Designing an antibody against the helices of FliJ

How does an antibody grip a helical surface where charged side chains and glutamines lie among leucines and alanines? It has to cover the greasy parts while giving any polar group it buries a partner to replace water. Our target is the flagellar export protein FliJ from Cryobacterium, and our binder is an antibody Fv. All structures, and all verdicts on binding, are computed rather than measured.

Target: MDPRLERLVAERASLAAESERLAALLAAERSGRALRAISLAYGTGCKDDFERERQCRADEEQMKQVRSLTRALDRQYHHLTTSARAARESG

Starting antibody: VH: EVQLVESGGGLVQPGGSLRLSCAASGFDIELYQIHWVRKAPGKGLEWVARILAPNGSTRYADSVKGRFTISADTSKNTAYLQMNSLRAEDTAVYYCSRQERPISSGLGYWGQGTLVTVSS VL: DIQMTQSPSSLSASVGDRVTITCRASQDIGSYLAWYQEKPGKAPKLLIYSADTLQSGVPSRFSGSRSGTDFTLTISSLQPEDFATYYCQQYNYNIYTFGQGTKVEIK

Predicted complex (target, then binder):
């Protein structure tokens, strides 16, 4: 296998694992989010409400980054495999 | 082998500008976050900026926001730090670094650094 | 903004000592914390990421732990090559933050 493709497969697996980890974290962090938002909006929120909401937003940003990197990696993988297939078919 | 090579440091007067380069090899900068970190004489490490090249997302430390711009040219596999309105406190060795993995890891790869001196 | 406070700022130790360095985050950062070793004239070296995961090639005498917002780097038996400055870094937010460093010196 092309060493570049091997590297992309490994990095893709790493991003997929991180996506699954973040999804599990976000499911837990989003629990009670509506109640936190109400408490924060009415000034009855505690320090824990602020910290939990901040962590949830941070993990959402991390997920956006993982998705952006995954799309870039998938584009490069497709390009390399399509170029290799075209070279074989024209030969 | 992953390598990062910084260049463009030098002596500059306060208010001046410099552009640092971080030439990467052994990996595509499009697939990783690239960071700038600096170490001033007698001080600790300070994170400066990072870029996520695929979507152009950038972030800056408050100390440099509005004066510094990080960018990347994926066709040259090179990241840049444009430093404007330089101050004496910007004097430091500037490191380019890459996260060990694409996301959710520390900075596993570092260049050797380039010295920026801001002095009259 | 998240501040990372390291303690102690410096310490003196002998070869073979157990060394403990603490880093406290001003806010919850999850386990998004890394530890670095820096020696004069050299780029920092990643030791630990995700609070307790040992970077490949780093000796097992280094370990990390987390309790809430308190993070600890431990060197179980200090070696001559371990005299250096150590930094923690949070990477949970879009603005990344280093602690101020802990210098480990020869007693």
């Amino acid at each position: 296998m092309d060493p570049r493709l091997e590297r992309l497969v490994a990095e893709r697996a790493s991003l997929a694992a991180e996506s699954e980890r973040l999804a599990a974290l976000l499911a837990a962090e989003r629990s009670g989010r509506a109640l936190r938002a109400i408490s924060l909006a009415y000034g009855t929120g505690c320090k824990d409400d602020f910290e939990r909401e901040r962590q949830c937003r941070a993990d959402e940003e991390q997920m956006k980054q993982v998705r952006s990197l995954t799309r870039a990696l998938d584009r490069q993988y497709h390009h390399l495999t399509t170029s290799a297939r075209a070279a074989r078919e024209s030969g | 082998e992953v390598q990062l090579v910084e260049s463009g440091g030098g002596l500059v007067q306060p208010g001046g500008s410099l552009r640092l380069s971080c030439a990467a090899s052994g990996f595509d900068i499009e697939l990783y976050q690239i960071h700038w970190v600096r170490k001033a004489p007698g001080k600790g490490l300070e994170w400066v900026a990072r870029i996520l090249a695929p979507n152009g997302s950038t972030r800056y430390a408050d100390s440099v926001k509005g004066r510094f711009t990080i960018s990347a040219d994926t066709s040259k596999n090179t990241a840049y730090l444009q430093m404007n309105s330089l101050r004496a406190e910007d004097t430091a060795v500037y490191y380019c670094s890459r996260q060990e993995r694409p996301i959710s890891s520390g900075l596993g790869y570092w260049g050797q650094g380039t010295l920026v001196t801001v002095s009259s | 903004d998240i501040q990372m406070t390291q303690s102690p700022s410096s310490l003196s130790a002998s070869v073979g000592d157990r060394v403990t360095i603490t880093c406290r985050a001003s806010q919850d950062i999850g386990s998004y914390l890394a530890w670095y070793q820096e020696k004069p004239g050299k780029a920092p070296k990643l030791l630990i990421y995700s609070a307790d995961t040992l970077q490949s090639g780093v000796p097992s005498r280094f370990s990390g732990s987390r309790s809430g917002t308190d993070f600890t780097l431990t060197i179980s038996s200090l070696q001559p090559e371990d005299f250096a400055t150590y930094y923690c870094q949070q990477y949970n937010y879009n603005i990344y933050t280093f602690g101020q460093g802990t210098k480990v010196e020869i007693k």

Numbering is sequential along each chain. Each variant is made from, and compared with, the best design so far, called the baseline.

Problem: Does heavy-chain L31P+P54V with light-chain Y93F improve or worsen binding?

Solution: The prediction is that it worsens it, so the baseline stays. Originally, heavy-chain L31 packs against target A72 and L73, heavy-chain P54 against target A72, and light-chain Y93 against target A58. The variant cannot be placed reliably, and no single mutation can be blamed.

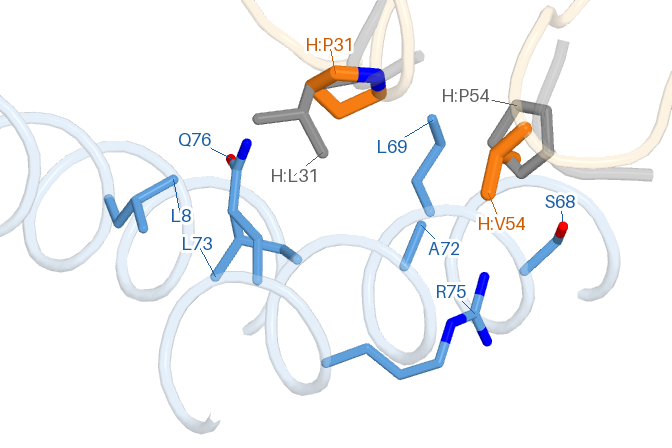
Heavy-chain L31P+P54V overlaid on the earlier pose near target A72 and L73, with old side chains gray, new ones orange and target residues blue. In every panel, a dashed line is a polar contact in that particular model; a bond that most other predictions lack is treated as absent in the text.

Problem: What is the expected effect of heavy-chain S104Y?

Solution: It is expected to diminish binding, and is dropped. The serine in CDR-H3 hydrogen-bonds to target E18, whereas the tyrosine variant has no trustworthy pose. Tyrosine also offers a hydroxyl, but its ring may be too bulky here.

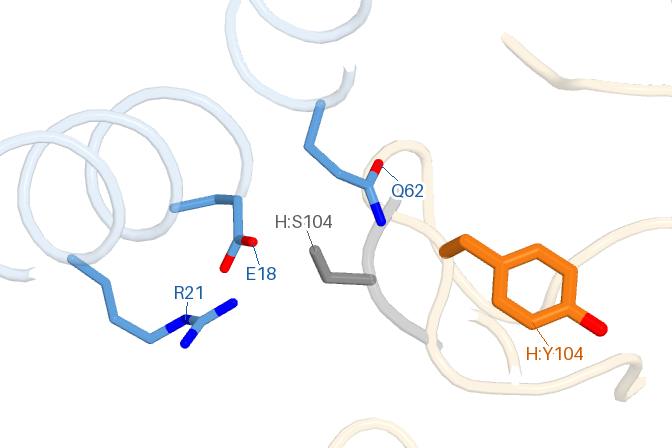
Heavy-chain S104Y overlaid on the earlier pose beside target E18, R21 and Q62.

Problem: Does heavy-chain L52Y weaken or strengthen the grip?

Solution: It weakens the modelled grip, so leucine stays. This CDR-H2 residue rests against target Q65 and L69. With tyrosine the docking becomes uncertain, perhaps because a broad ring cannot fit where the leucine does.

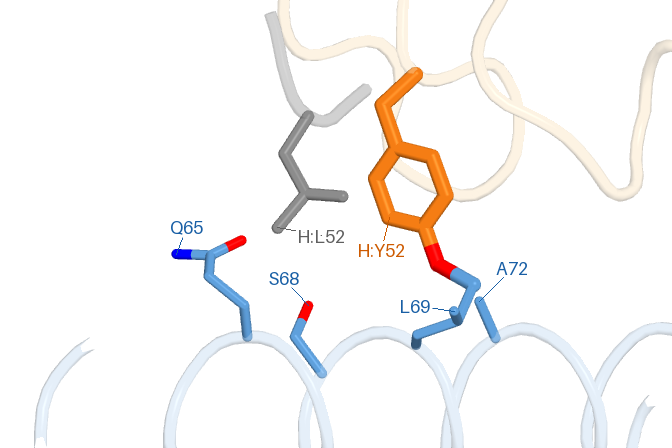
Heavy-chain L52Y with target Q65, S68, L69 and A72.

Problem: Is binding better or worse with heavy-chain L31M alone?

Solution: Worse, by prediction, and the baseline stands. Leucine in CDR-H1 covers target A72 and L73. Methionine is similarly greasy, yet gives no dependable pose, and the contacts do not reveal why.

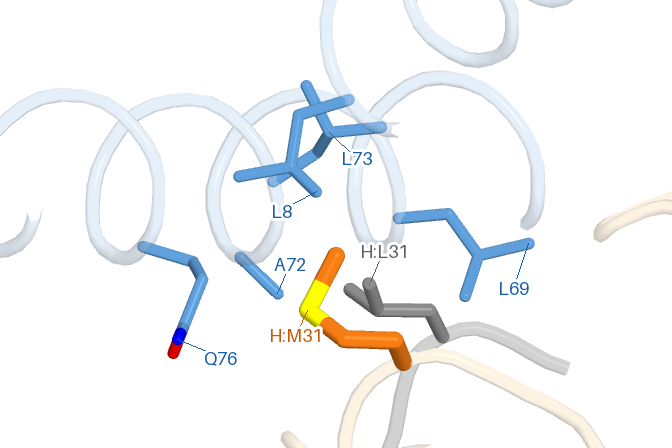
Heavy-chain L31M with target L69, A72, L73 and Q76.

Problem: What should we expect from light-chain N92R?

Solution: A large predicted gain in binding, making this the new baseline. The asparagine in CDR-L3 hydrogen-bonds to target Q55, while arginine forms salt bridges with target E29 and D59. Its length and positive charge probably let it use acidic partners that asparagine leaves untouched.

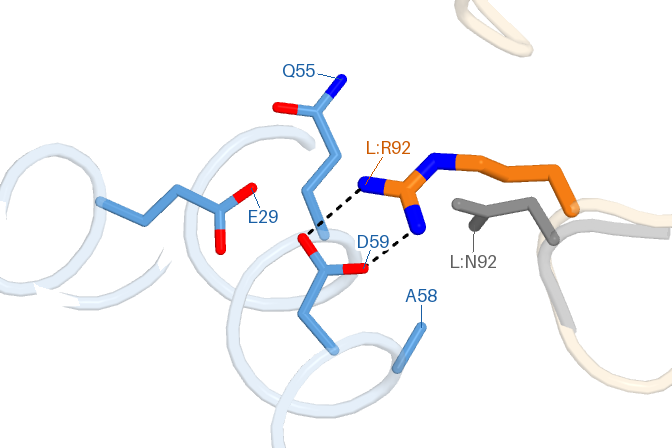
Light-chain N92R with target E29, Q55, A58 and D59.

Problem: Does light-chain G30R loosen or tighten the hold?

Solution: It tightens the computed hold and joins the baseline. Glycine in CDR-L1 has no lasting contact, whereas arginine pairs with target E29 and lies against target Q55. Light-chain R92 gives up E29, so the acidic patch seems to be shared between the arginines.

Hydrogen bonds also shift. Heavy-chain R101 gains one to target S14, the light-chain D28 backbone gains one to target Q55, and light-chain Y32 gains one to target Q62 as heavy-chain S104 loses its own.

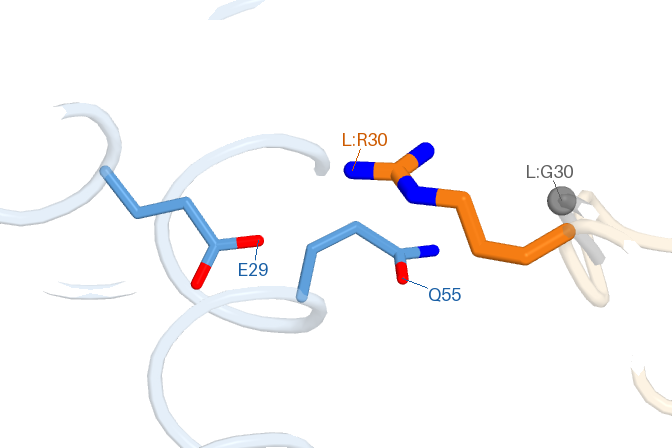
Light-chain G30R with target E29 and Q55.

Problem: Does light-chain Y32E help or hurt binding?

Solution: Neither; it looks neutral in the model and is not kept. The tyrosine hydrogen-bonds to target R21 and Q62 and packs on the latter. Glutamate might seem a natural partner for R21, but makes no steady contact. The tyrosine's contacts appear dispensable.

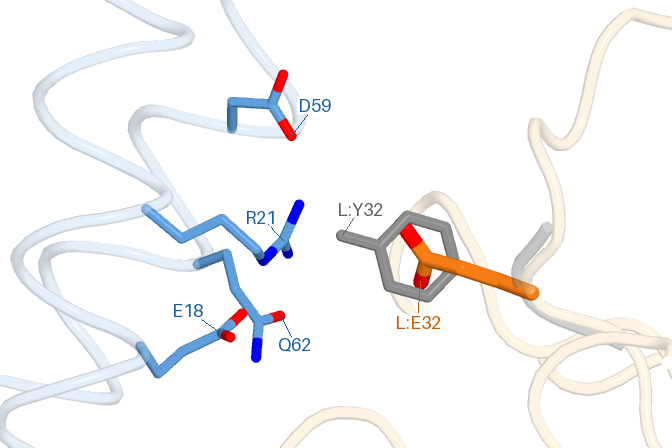
Light-chain Y32E with target E18, R21, D59 and Q62.

Problem: What effect should light-chain D28N have?

Solution: Essentially none is expected, so the baseline is unchanged. The aspartate lies near the like charge of target E51. Asparagine removes that pairing and keeps the backbone hydrogen bond to target Q55, which suggests that any repulsion costs little.

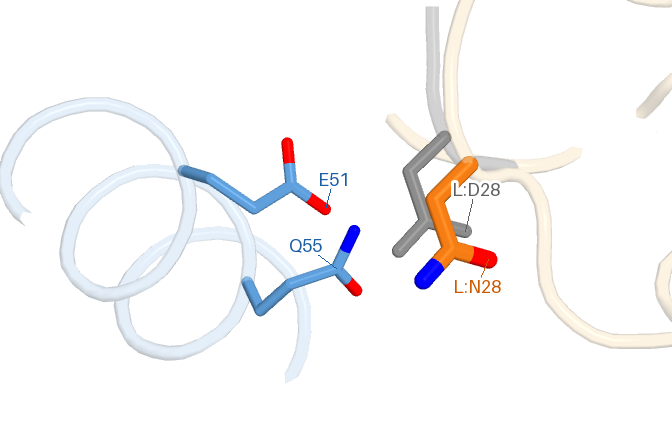
Light-chain D28N with target E51 and Q55.

Problem: Does heavy-chain P54A+R59W with light-chain D28N weaken or strengthen the grip?

Solution: It strengthens the predicted grip, and all three mutations are carried forward. In CDR-H2, heavy-chain P54 touches target S68 and A72, while the smaller alanine touches S68 and L69. Heavy-chain R59 trades its salt bridge with target E61 for tryptophan packing on target Q65. Light-chain N28 now hydrogen-bonds to target E51.

Elsewhere, heavy-chain R50 replaces heavy-chain Q33 in bonding to target Q65, heavy-chain Y32 and P102 gain packing on target E11 and L69 respectively, and light-chain R30 leaves target Q55. Since D28N alone is neutral, the heavy-chain changes probably matter, but their shares cannot be separated.

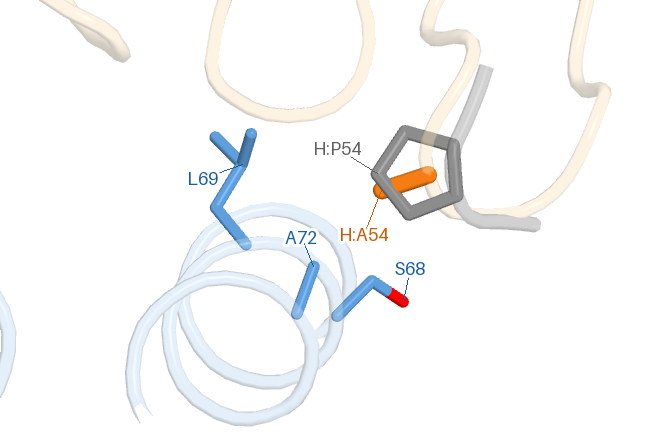
Heavy-chain P54A with target S68, L69 and A72.

Problem: Does heavy-chain L31G improve or worsen binding?

Solution: Neither, according to the model, so leucine remains. It packs against target A72, L73 and Q76, while glycine only grazes the helix, and heavy-chain D28 loses its hydrogen bond to target Q76. The leucine's packing thus seems inessential in this baseline, which makes the earlier methionine result hard to explain by lost packing alone.

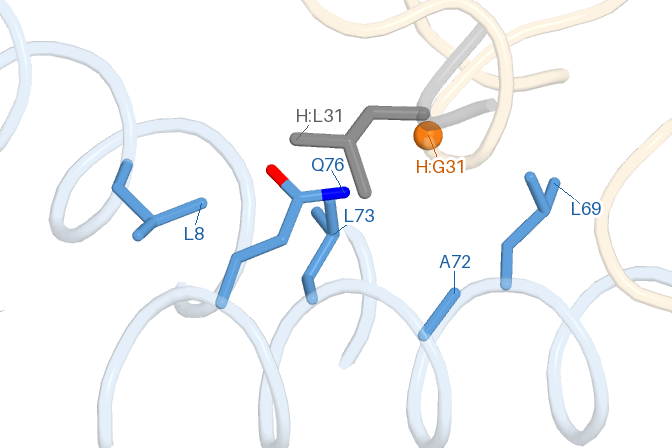
Heavy-chain L31G with target L69, A72, L73 and Q76.

Problem: What is the expected effect of heavy-chain E30T+L31K with light-chain R30E?

Solution: Binding is expected to fall sharply, and the variant is discarded. In the baseline, heavy-chain E30 pairs with target R75, heavy-chain L31 covers target A72, L73 and Q76, and light-chain R30 pairs with target E29 and D59. No credible pose survives. Turning an acid toward two acids is a plausible cause, though removing the R75 bridge or putting lysine on a greasy patch could also contribute.

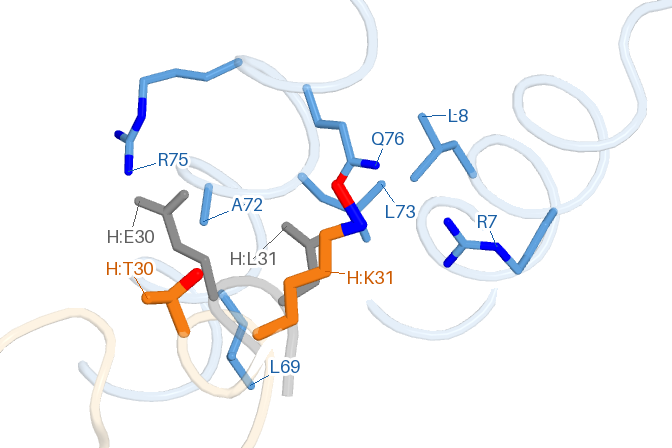
Heavy-chain E30T+L31K with target A72, L73, R75 and Q76.

Problem: Does light-chain Y93Q loosen or tighten the hold?

Solution: Neither; the computed hold is about the same, and tyrosine stays. Its ring lies on target R54 and A58, and it hydrogen-bonds to target Q55. Glutamine keeps none of this. Light-chain Q27 also loses packing on target R54, while light-chain R30 gains some on target T44. The ring seems optional despite its contacts.

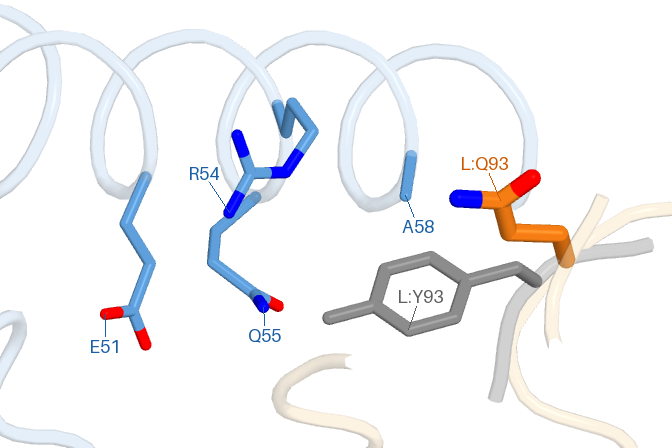
Light-chain Y93Q with target R54, Q55 and A58.

Problem: Is binding better or worse with light-chain N94D?

Solution: The prediction is neutral, and the baseline stands. Asparagine hydrogen-bonds to target Q65, whereas aspartate sits near the like charge of target E61. Heavy-chain Q33 takes over from heavy-chain R50 at Q65, so that glutamine still has a partner, which may soften the loss.

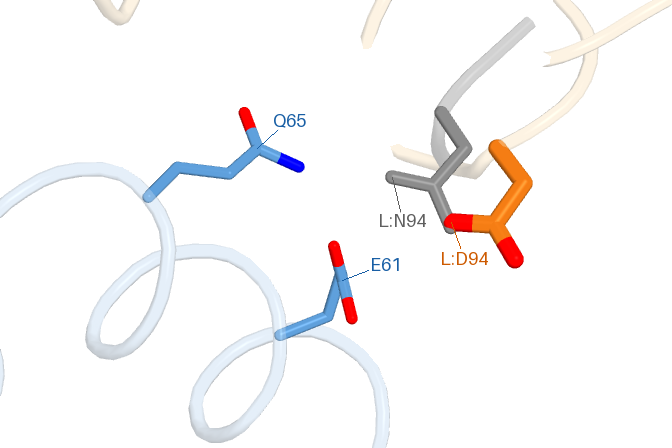
Light-chain N94D with target E61 and Q65.

Problem: What should we expect from heavy-chain P102Q with light-chain Y32E+I95V?

Solution: No real change in predicted binding, so none is adopted. Heavy-chain P102 packs on target E11 and L69, and glutamine on E11 and L15. Light-chain E32 keeps the tyrosine's bond to target Q62 but not to R21, and light-chain position 95 has no steady contact either way.

Heavy-chain I103 loses packing on target Q62, Q65 and V66. New hydrogen bonds, from heavy-chain E30 to target Q76 and heavy-chain Q33 to target Q65, may compensate.

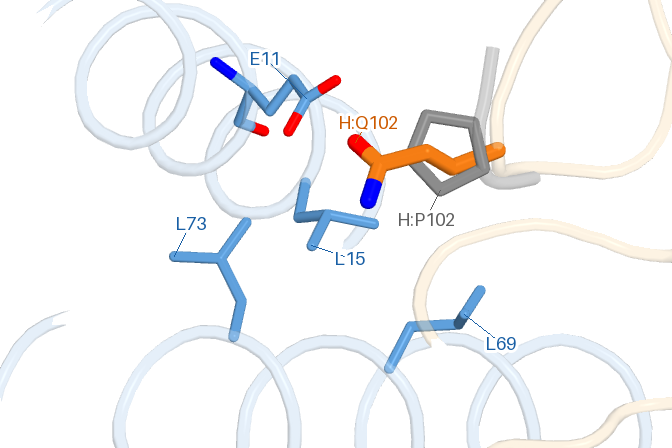
Heavy-chain P102Q with target E11, L15 and L69.

Problem: Does heavy-chain L31E+Y32H with light-chain N94D weaken or strengthen the grip?

Solution: It weakens the modelled grip and is set aside. Heavy-chain E31 exchanges leucine's packing for a salt bridge with target R7. Heavy-chain H32 loses the tyrosine's hydrogen bond and packing with target E11, and heavy-chain P102 leaves E11 too. Light-chain D94 gives up target Q65 and merely brushes target E61. N94D alone is neutral, so suspicion falls on the heavy-chain pair. A new salt bridge evidently does not guarantee a predicted gain.

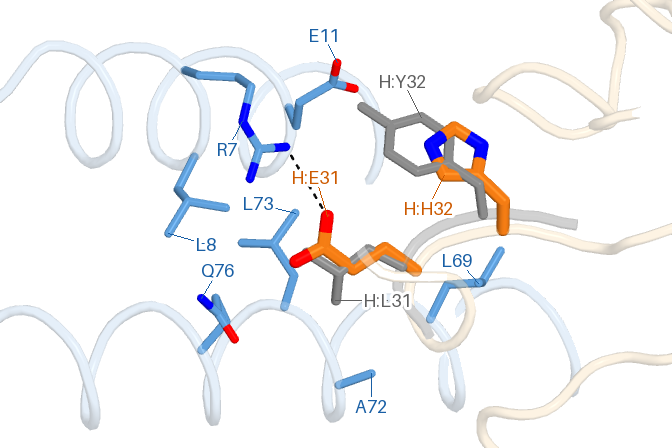
Heavy-chain L31E+Y32H with target R7, E11, A72 and L73.

The best design carries heavy-chain P54A+R59W and light-chain D28N+G30R+N92R. It has a confidently modelled interface and is predicted to bind far better than the starting antibody.

Final antibody: VH: EVQLVESGGGLVQPGGSLRLSCAASGFDIELYQIHWVRKAPGKGLEWVARILAANGSTWYADSVKGRFTISADTSKNTAYLQMNSLRAEDTAVYYCSRQERPISSGLGYWGQGTLVTVSS VL: DIQMTQSPSSLSASVGDRVTITCRASQNIRSYLAWYQEKPGKAPKLLIYSADTLQSGVPSRFSGSRSGTDFTLTISSLQPEDFATYYCQQYRYNIYTFGQGTKVEIK

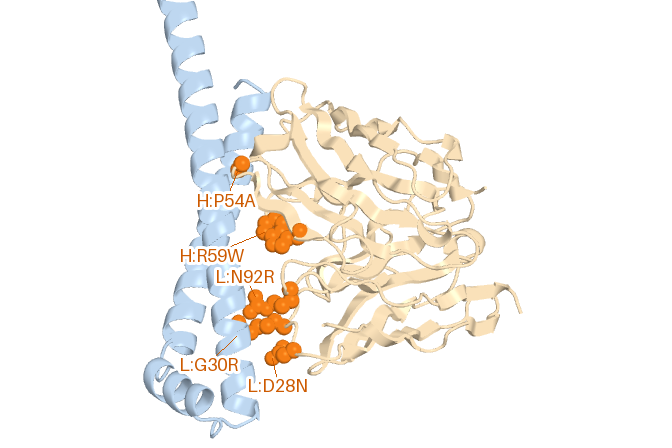
The final complex, with the target pale blue, the antibody pale orange and the mutated side chains as orange spheres.

What does this target want? Above all, the predictions favor long, positive side chains at light-chain 92 and 30, facing the acidic patch of target E29 and D59. Each arginine brings a gain as a single mutation.

Around target Q65, S68 and L69, they favor leucine at heavy-chain 52, with alanine at 54 and tryptophan at 59, the latter two supported only as a set with light-chain N28. In CDR-H3, heavy-chain I103 supplies broad greasy contact, including target L15, V66 and L69, while small, polar S104 bonds to target E18 and Q62. Heavy-chain E30 against target R75 and heavy-chain Y32 against target E11 are sensible to keep, though neither is tested alone.

The predictions disfavor tyrosine at heavy-chain 52 or 104, methionine at heavy-chain 31 and, less certainly, charge at heavy-chain 31 or an acid at light-chain 30. Light-chain 28, 32, 93 and 94 tolerate the substitutions tried, so a visible contact need not be one on which predicted binding depends.